Antibody Fv variants against a nuclear transport factor 2 family protein

Our target is a nuclear transport factor 2 family protein from Pseudomonadota: MFKSFLIAISVTFFSLNAFADKASDKVAIEAAVNDYFQGQGEASKERLFRGFAAEHATMVGVVKDETGKEVIKSWKDMTSVLNKWASNKKPAGGDLDGEIISLNVVDDRLAVVLFRSTTRFYDALTLAKVNHEWKIIGKSYILQ

Here is the starting Fv, numbered sequentially along each chain: VH: QVQLQESGPGLVKPSQTLSLTCSFSGFSLKKSFFPVGWIRQPSGKGLEWLAYIFQLSSKLYNPSLKSRLTISKDTSKNQVSLKITSVTAADTAVYFCARTRYISLYYWGQGTLVTVSS VL: DIQMTQSTSSLSASVGDRVTITCRASQRIYSFLAWYQQKPGKAVKLLIYYASKLASGVPSRFSGSGSGTDYTLTISSLQQEDFATYFCQQLYSYPETFGQGTKLEIK

This is the structural model for those sequences.
């Protein structure tokens, strides 16, 4: 009887914190995707490294080789990728809009975002909460 | 061309709720990633950011006004709305809607004056 | 919250002058700074984004510079239509706060 009362109090307190954290998490996840997409489009090193967990994040894409055959290309280290995007002399300008297709959060610590640019690519982005900050830890993409 | 147009009541009595609408053309709120929001400017004063709403309806509010603000959107009408409850004379201002792009508030409406007066 | 300070509230200048308007952030904002122009009865107009990039349709006499906490807007040769109020805004951290404005007046 006494233990059941203490459990009920704990659950109530945890539920309120989880609800507040969930609302804050969606904003932070959308902000991280925004840092990636606008950072790439403007060649902004600061936004790109804010959006990604660069030392640990990976990227995988389905691309075409020189013969037109679809192949999988992998990048194990986003640091090099982000530095390359940040050094782009002609960042994309005309088709800078995009759309989140879906966003799902598990345990208030892991998220998957399906995202697209208007005309260039589709992304599956994996995000994780690391030390109370949401970071992109993986990008998988196909071309439109 | 992206265009934004504010619509508001003009005059609101103290203690009532101020309601504003921003209508968008040249892009789709449903399909556009970039946040949209509200800024206000009291007469002869600076600009104050009030709120953003993201594509999936996640919201951010200015902490100093958070308890009184509600931002929402209606993607079927391509509109964003702002409500401010319990208004006082301090809420008299020109209200602007804006859309983010290029790490900036790139697109602005013309603004609509709201006066809080008995 | 990040405070944005425009230490000069009003500045008098003549057509043809070189004018510099300054903005200071209470912490580093990593060039996430925009400059806006406001004239009475007109919509607010973006001039500069990402500290130094010129917005579409803005004359080349406008330029932005700075890093860290200190940023400037420069008008290289002031024109009659440039008399207005100028605001900076940081876009690094929410709430994305504005400076108080600098009114540029005819001398």
């Amino acid at each position: 009887m006494f233990k059941s009362f203490l459990i009920a109090i704990s659950v109530t307190f945890f539920s309120l914190n989880a609800f507040a954290d969930k609302a804050s998490d969606k904003v932070a996840i959308e902000a991280a995707v925004n840092d990636y997409f606008q950072g790439q489009g403007e060649a902004s090193k600061e936004r790109l490294f804010r959006g990604f967990a660069a030392e640990h994040a990976t990227m995988v894409g389905v691309v075409k080789d020189e013969t037109g055959k679809e192949v999988i290309k992998s990048w194990k280290d986003m640091t090099s990728v982000l530095n390359k995007w940040a050094s782009n002399k002609k960042p994309a300008g005309g088709d800078l809009d995009g759309e989140i297709i879906s966003l799902n959060v598990v345990d208030d610590r892991l998220a998957v975002v399906l995202f697209r640019s208007t005309t260039r690519f589709y992304d599956a982005l994996t995000l994780a909460k690391v030390n109370h900050e949401w970071k992109i830890i993986g990008k998988s993409y196909i071309l439109q | 061309q992206v265009q934004l147009q504010e619509s508001g009541p003009g005059l609101v009595k103290p203690s009532q709720t101020l309601s504003l609408t921003c209508s968008f053309s040249g892009f789709s709120l449903k399909k556009s990633f970039f946040p949209v929001g509200w800024i206000r400017q009291p007469s002869g004063k600076g600009l104050e950011w009030l709120a953003y709403i993201f594509q999936l309806s996640s919201k951010l509010y200015n902490p100093s006004l958070k308890s009184r603000l509600t931002i929402s959107k209606d993607t079927s009408k391509n509109q964003v709305s702002l409500k401010i409850t319990s208004v006082t004379a301090a809420d008299t201002a020109v209200y602007f809607c804006a859309r983010t792009r290029y790490i900036s508030l790139y697109y602005w409406g013309q603004g609509t004056l709201v006066t809080v007066s008995s | 919250d990040i405070q944005m300070t425009q230490s000069t509230s009003s500045l008098s200048a003549s057509v043809g002058d070189r004018v510099t308007i300054t903005c200071r952030a209470s912490q580093r904002i990593y060039s996430f700074l925009a400059w806006y122009q406001q004239k009475p009865g007109k919509a607010v107009k973006l001039l500069i984004y990402y500290a130094s990039k010129l917005a579409s349709g803005v004359p080349s006499r406008f330029s932005g510079s700075g890093s860290g906490t200190d940023y400037t807007l420069t008008i290289s040769s002031l024109q009659q239509e440039d008399f207005a109020t100028y605001f900076c805004q940081q876009l690094y951290s929410y709430p994305e706060t504005f400076g108080q404005g600098t009114k540029l007046e005819i001398k």

Nothing here has been assayed: every structure and every effect on binding is a model's prediction.

Candidate 1. We begin with VH serine 32 to proline, VH tyrosine 102 to arginine and VL leucine 91 to tyrosine, and predicted binding is reduced. In the starting design, VH Ser32 hydrogen-bonds to target Asp97, while VH Tyr102 rests against target Glu42 and Leu96 and bonds through its backbone to target Gln38. VL Leu91 has no consistent partner. The variant cannot be placed reliably, and no one mutation can be blamed. We keep the starting design.

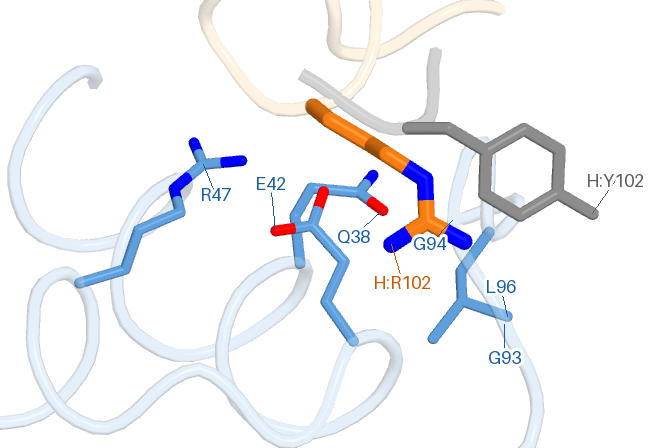
VH tyrosine 102 to arginine, with the old side chain in gray, the new one in orange, and target residues including Gln38, Glu42 and Leu96 in blue. Only one of the repeated predictions is pictured each time, with dashes for its possible hydrogen bonds; the discussion ignores those that don't recur across predictions.

Candidate 2. VH glutamine 55 to serine leaves predicted binding essentially unchanged. The glutamine, in CDR-H2, lies against target Glu99 and Ile100 and hydrogen-bonds to the latter's backbone. With serine, the pose shifts and this position bonds to target Glu30 instead, while VH Ser58 loses its own bond to that glutamate. Gains and losses seem to cancel, and the mutation is not kept.

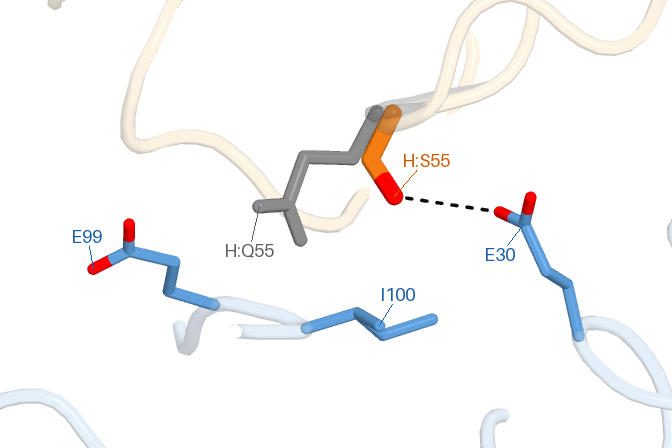
VH glutamine 55 to serine, beside target Glu30, Glu99 and Ile100.

Candidate 3. On its own, VH tyrosine 102 to asparagine is predicted to destabilize the complex. We have no dependable pose for the variant, but a small amide probably cannot cover target Glu42 and Leu96 as the broad ring in CDR-H3 does.

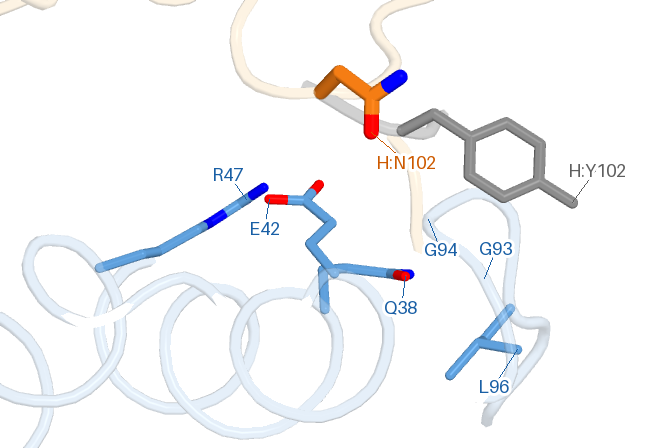
VH tyrosine 102 to asparagine, near target Gln38, Glu42 and Leu96.

Candidate 4. Next comes VH phenylalanine 54 to arginine, which is disfavored by the calculation. This CDR-H2 ring sits against Val27 and Glu30 on a target helix. Where the arginine goes is uncertain, but an acidic neighbor apparently does not make up for the loss of nonpolar packing.

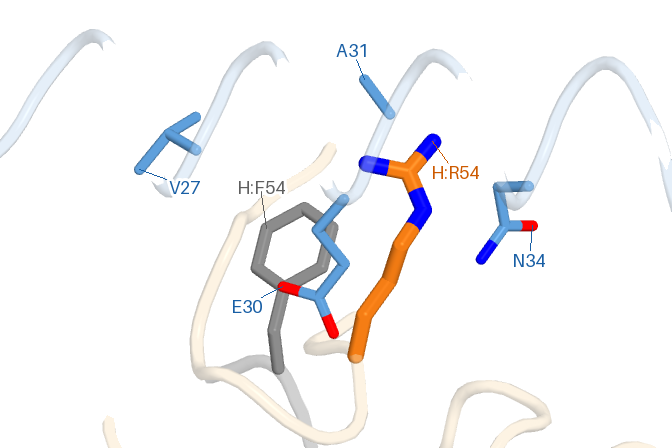
VH phenylalanine 54 to arginine, with target Val27, Glu30, Ala31 and Asn34.

Candidate 5. We combine VH phenylalanine 33 to tyrosine, VH serine 58 to aspartate and VH arginine 99 to glutamine, and the modelled interface deteriorates sharply. VH Phe33 nestles among largely nonpolar target residues, including Val33, Phe37, Ile100 and Phe115, where a hydroxyl may be unwelcome. Aspartate puts a negative charge where VH Ser58 bonds to target Glu30, and glutamine cannot keep the salt bridge from VH Arg99 to target Asp97. Any of these could contribute, and there is no trustworthy pose to inspect.

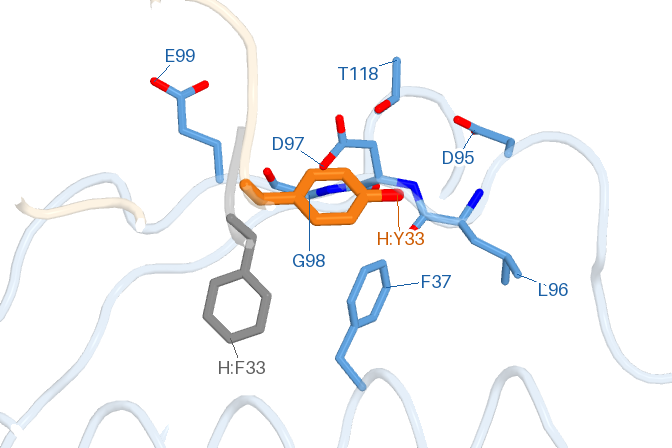
VH phenylalanine 33 to tyrosine, overlaid on the earlier design's pose near target Phe37, Asp97 and Gly98.

Candidate 6. VL lysine 53 to asparagine is predicted to diminish binding. From CDR-L2, the lysine reaches out to hydrogen-bond with the backbone of target Glu42. Asparagine may be too short to span that gap, although the variant's geometry is unresolved.

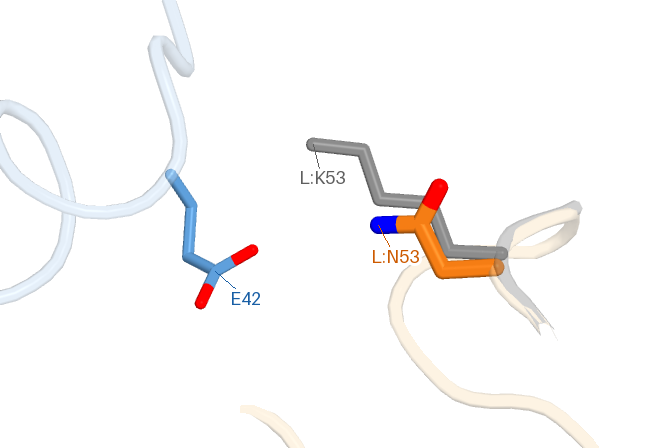
VL lysine 53 to asparagine, superimposed on the earlier design's pose beside target Glu42.

Candidate 7. With VH phenylalanine 54 to leucine, VH lysine 59 to arginine and VL phenylalanine 32 to proline, predicted binding is reduced. VH Lys59 only grazes target Val27, so the rings are the likelier losses: VH Phe54 covers target Val27 and Glu30, and VL Phe32 lies along target Glu46, Arg47 and Arg50. Proline might also distort CDR-L1. No reliable pose emerges, and the effects cannot be separated.

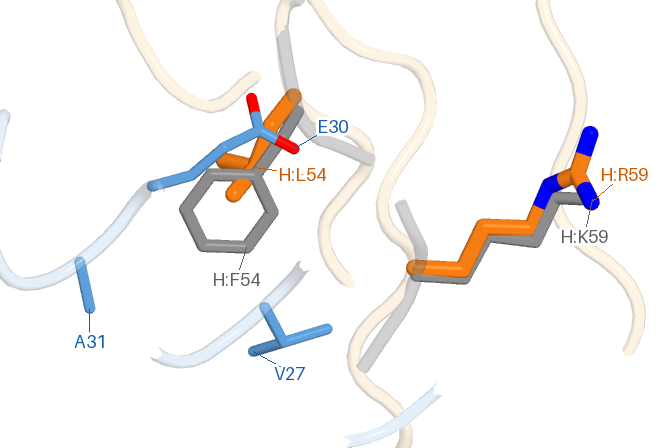
VH phenylalanine 54 to leucine and VH lysine 59 to arginine, overlaid on the earlier design's pose with target Val27, Glu30 and Ala31.

Candidate 8. VH phenylalanine 33 to leucine is favored by the calculation. Leucine keeps this CDR-H1 position against target Phe37, Gly98, Ile100 and Phe115, though contact with target Val33 and Asn34 and the old backbone bonds disappear. The pose shifts: VH Lys31 now pairs backbone to backbone with target Gly98, the VH Gln55 backbone bonds to target Glu30, and VH Ser32 releases target Asp97. A smaller hydrophobic side chain may let the loops settle more comfortably. This becomes the best design so far, and we build on it.

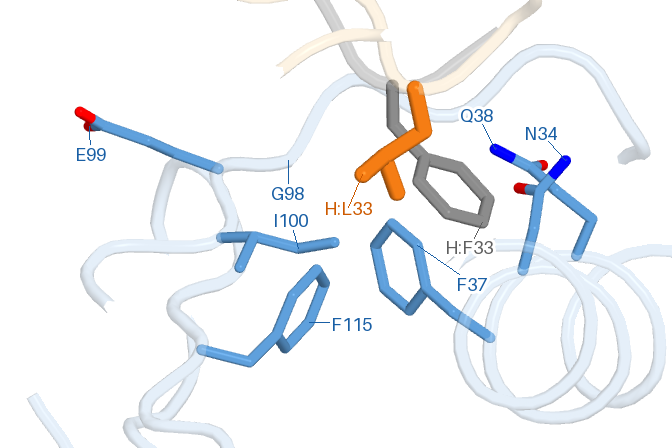
VH phenylalanine 33 to leucine, among target Phe37, Gly98, Ile100 and Phe115.

Candidate 9. After VL leucine 91 to serine, predicted binding stays about the same. The leucine, in CDR-L3, only brushes target Arg50, whereas the serine hydrogen-bonds to it through the backbone. VH Ser58 also gains contact with target Lys26. These additions bring no clear advantage, so the leucine stays.

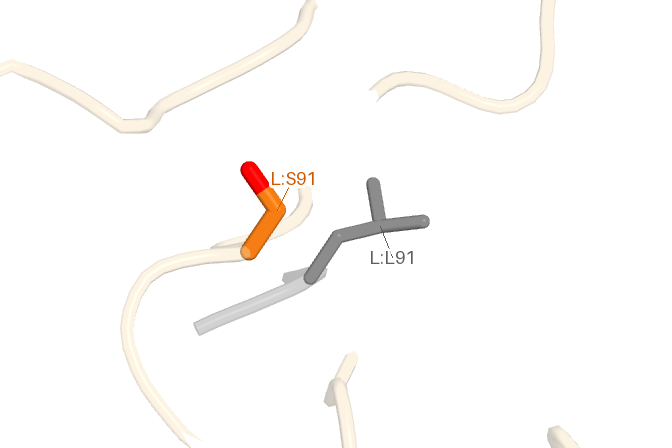
VL leucine 91 to serine, with no target residue near enough to draw.

Candidate 10. Together, VH phenylalanine 54 to tryptophan, VH lysine 59 to asparagine and VL tyrosine 92 to glutamine are predicted to destabilize the complex severely. In the best design so far, VH Phe54 still meets target Val27 and Glu30, VH Lys59 skims target Ala23 and Val27, and VL Tyr92 touches target Ile9. Tryptophan may crowd the helix and glutamine removes an aromatic surface, but without a credible pose these are guesses.

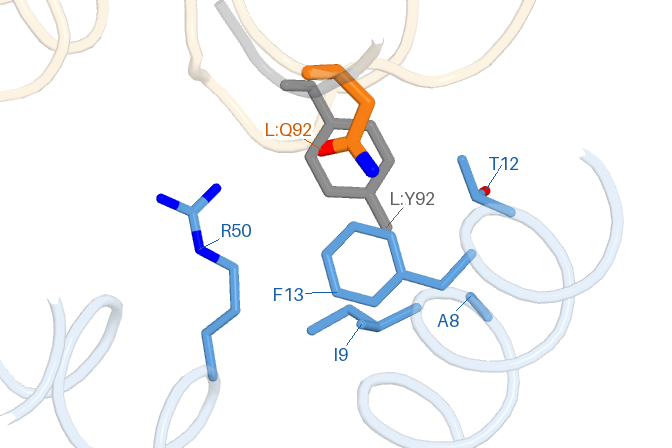
VL tyrosine 92 to glutamine, placed on the earlier design's pose near target Ile9, Phe13 and Arg50.

Candidate 11. For VH leucine 60 to aspartate, the modelled interface deteriorates. The leucine makes only glancing contact with target Val27, while the aspartate forms a salt bridge with target Lys26. That looks attractive locally, but it comes in a different binding pose, which may cost more than the ion pair returns.

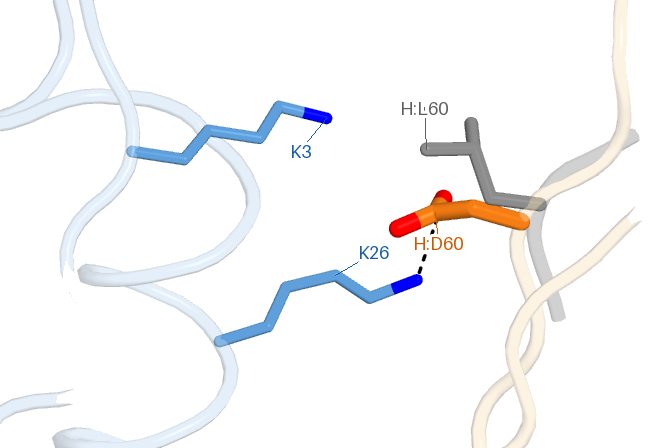
VH leucine 60 to aspartate, with the old binder superimposed on the new pose near target Lys3 and Lys26.

Candidate 12. At the same position, VH leucine 60 to glutamine makes no appreciable difference to predicted binding. Glutamine leans on target Ala23 in place of the faint contact with target Val27, and VH Tyr102 loses touch with target Gly94. This position seems to tolerate a neutral polar group, but we retain leucine.

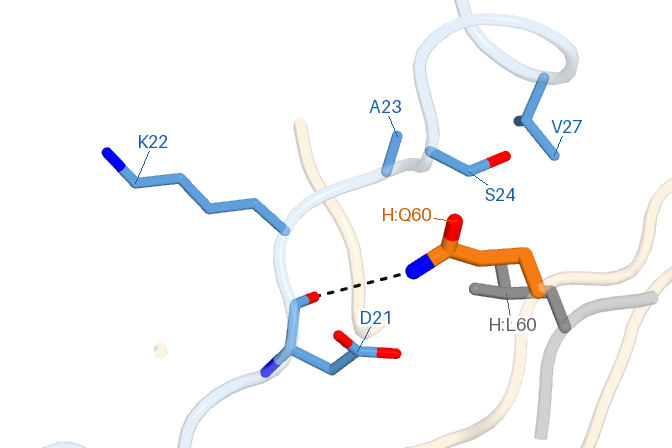
VH leucine 60 to glutamine, near target Ala23, Ser24 and Val27.

Candidate 13. Now we take VH leucine 56 to histidine, VH tyrosine 102 to glutamine and VL tyrosine 50 to tryptophan. Predicted binding is greatly reduced. VH Leu56 fits against target Glu30, Ile100 and Leu103, a partly greasy surface that may suit histidine poorly. Both tyrosines contact target Glu42, and VL Tyr50 also hydrogen-bonds to it. Separate patches may thus be disturbed at once, though the variant's placement is too uncertain to tell.

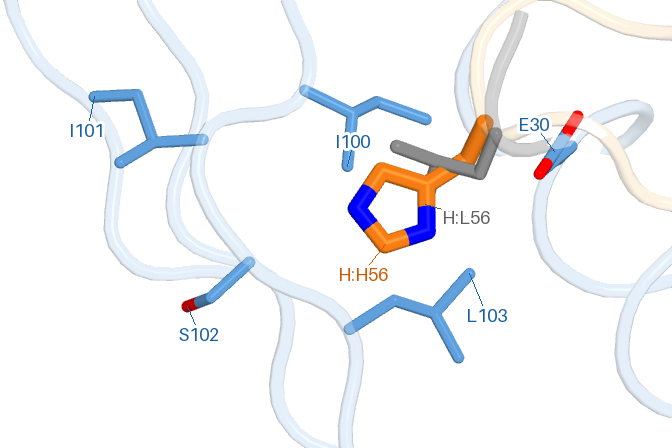
VH leucine 56 to histidine, beside target Glu30, Ile100 and Leu103.

Candidate 14. VH phenylalanine 34 to aspartate, VH leucine 60 to valine and VH isoleucine 103 to alanine are together predicted to boost binding greatly. VH Phe34 lies against target Gln38 and Asp95; the aspartate keeps the first contact and forms a salt bridge with target Arg47, despite the like charge of target Glu42 nearby. Alanine largely withdraws from that arginine, which VH Ile103 presses against, perhaps making room for the bridge. VH Val60 sits more fully on target Val27. Elsewhere, VH Phe54 reaches target Ala31, the VH Tyr102 backbone bonds to target Glu42, and VL Tyr50 bonds to target Ser44. No single mutation can take the credit, and all three enter the best design so far.

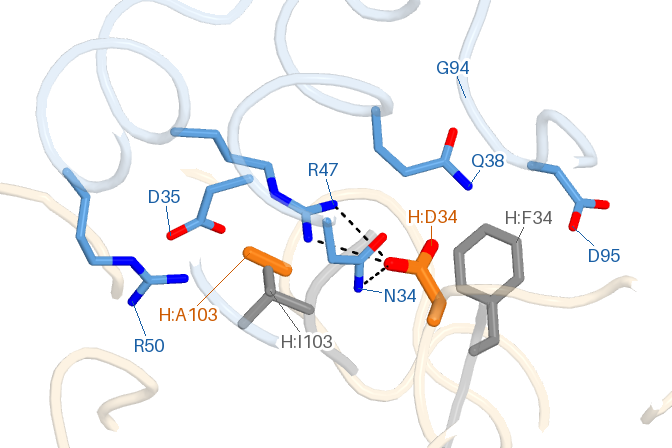
VH phenylalanine 34 to aspartate and VH isoleucine 103 to alanine, with target Gln38, Arg47, Arg50 and Asp95.

Candidate 15. When we pair VH glutamine 55 to asparagine with VL leucine 91 to serine, the modelled interface improves. Both positions keep their existing backbone bonds, to target Glu30 and Arg50 respectively, but the shorter amide gives up bonds to the backbone of target Gly98 and Ile100. VH Lys31 lets go of target Asp97 and Gly98, and VH Leu33 of target Ile100, while VH Arg101 gains a salt bridge with target Asp95. That bridge may compensate, though the contacts do not fully explain the result. The serine alone is neutral in candidate 9, but in a different background, so we credit the pair and carry both forward.

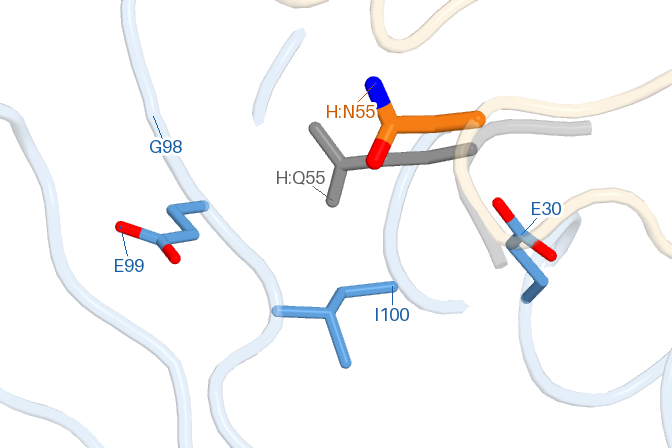
VH glutamine 55 to asparagine, near target Glu30, Gly98, Glu99 and Ile100.

Candidate 16. VH phenylalanine 54 to aspartate is strongly disfavored by the calculation. By now the ring spans target Val27, Glu30 and Ala31. The variant has no well-defined pose, but aspartate would plausibly both forfeit that packing and repel the glutamate. Phenylalanine stays.

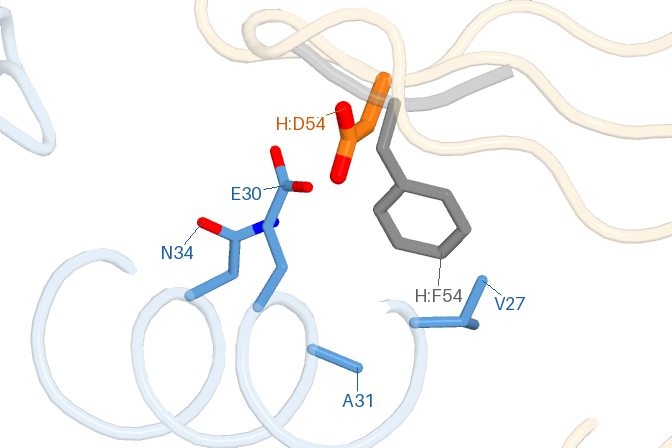
VH phenylalanine 54 to aspartate, overlaid on the earlier design's pose with target Val27, Glu30, Ala31 and Asn34.

The best design overall is candidate 15, which carries VH Leu33, Asp34, Asn55, Val60 and Ala103 together with VL Ser91. Its interface is modelled with confidence, and the calculation strongly favors it over the start.

Its sequence is: VH: QVQLQESGPGLVKPSQTLSLTCSFSGFSLKKSLDPVGWIRQPSGKGLEWLAYIFNLSSKVYNPSLKSRLTISKDTSKNQVSLKITSVTAADTAVYFCARTRYASLYYWGQGTLVTVSS VL: DIQMTQSTSSLSASVGDRVTITCRASQRIYSFLAWYQQKPGKAVKLLIYYASKLASGVPSRFSGSGSGTDYTLTISSLQQEDFATYFCQQSYSYPETFGQGTKLEIK

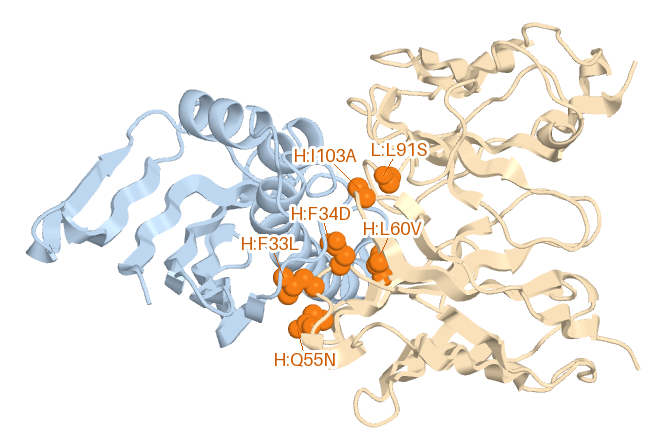
The whole final complex, with the target in pale blue, the binder in pale orange and the side chains that differ from the start as orange spheres.

So what does this target want from a binder? The predictions favor nonpolar anchors: leucine over phenylalanine at VH 33, against target Phe37 and Phe115, and phenylalanine at VH 54, across target Val27, Glu30 and Ala31. VH Leu56 and Val60 extend that packing, while VH Ser58 and the CDR-H2 backbone hydrogen-bond to target Glu30.

Around these anchors, the favored design matches charges, with VH Asp34 facing target Arg47, a small alanine nearby at VH 103, and VH Arg99 and Arg101 facing target Asp95. Aromatic rings cover the target's long charged side chains: VH Tyr102 and VL Tyr50 meet target Glu42, and VL Phe32 and Tyr92 meet target Arg50. Most of these preferences rest on grouped mutations and modelled contacts, so they are less certain.

The single mutations give the clearest warnings. The predictions argue against either charge at VH 54, aspartate at VH 60 and, at least in the starting background, asparagine in place of VH Tyr102 or VL Lys53. They also suggest judging a new hydrogen bond or salt bridge by what happens to the rest of the interface.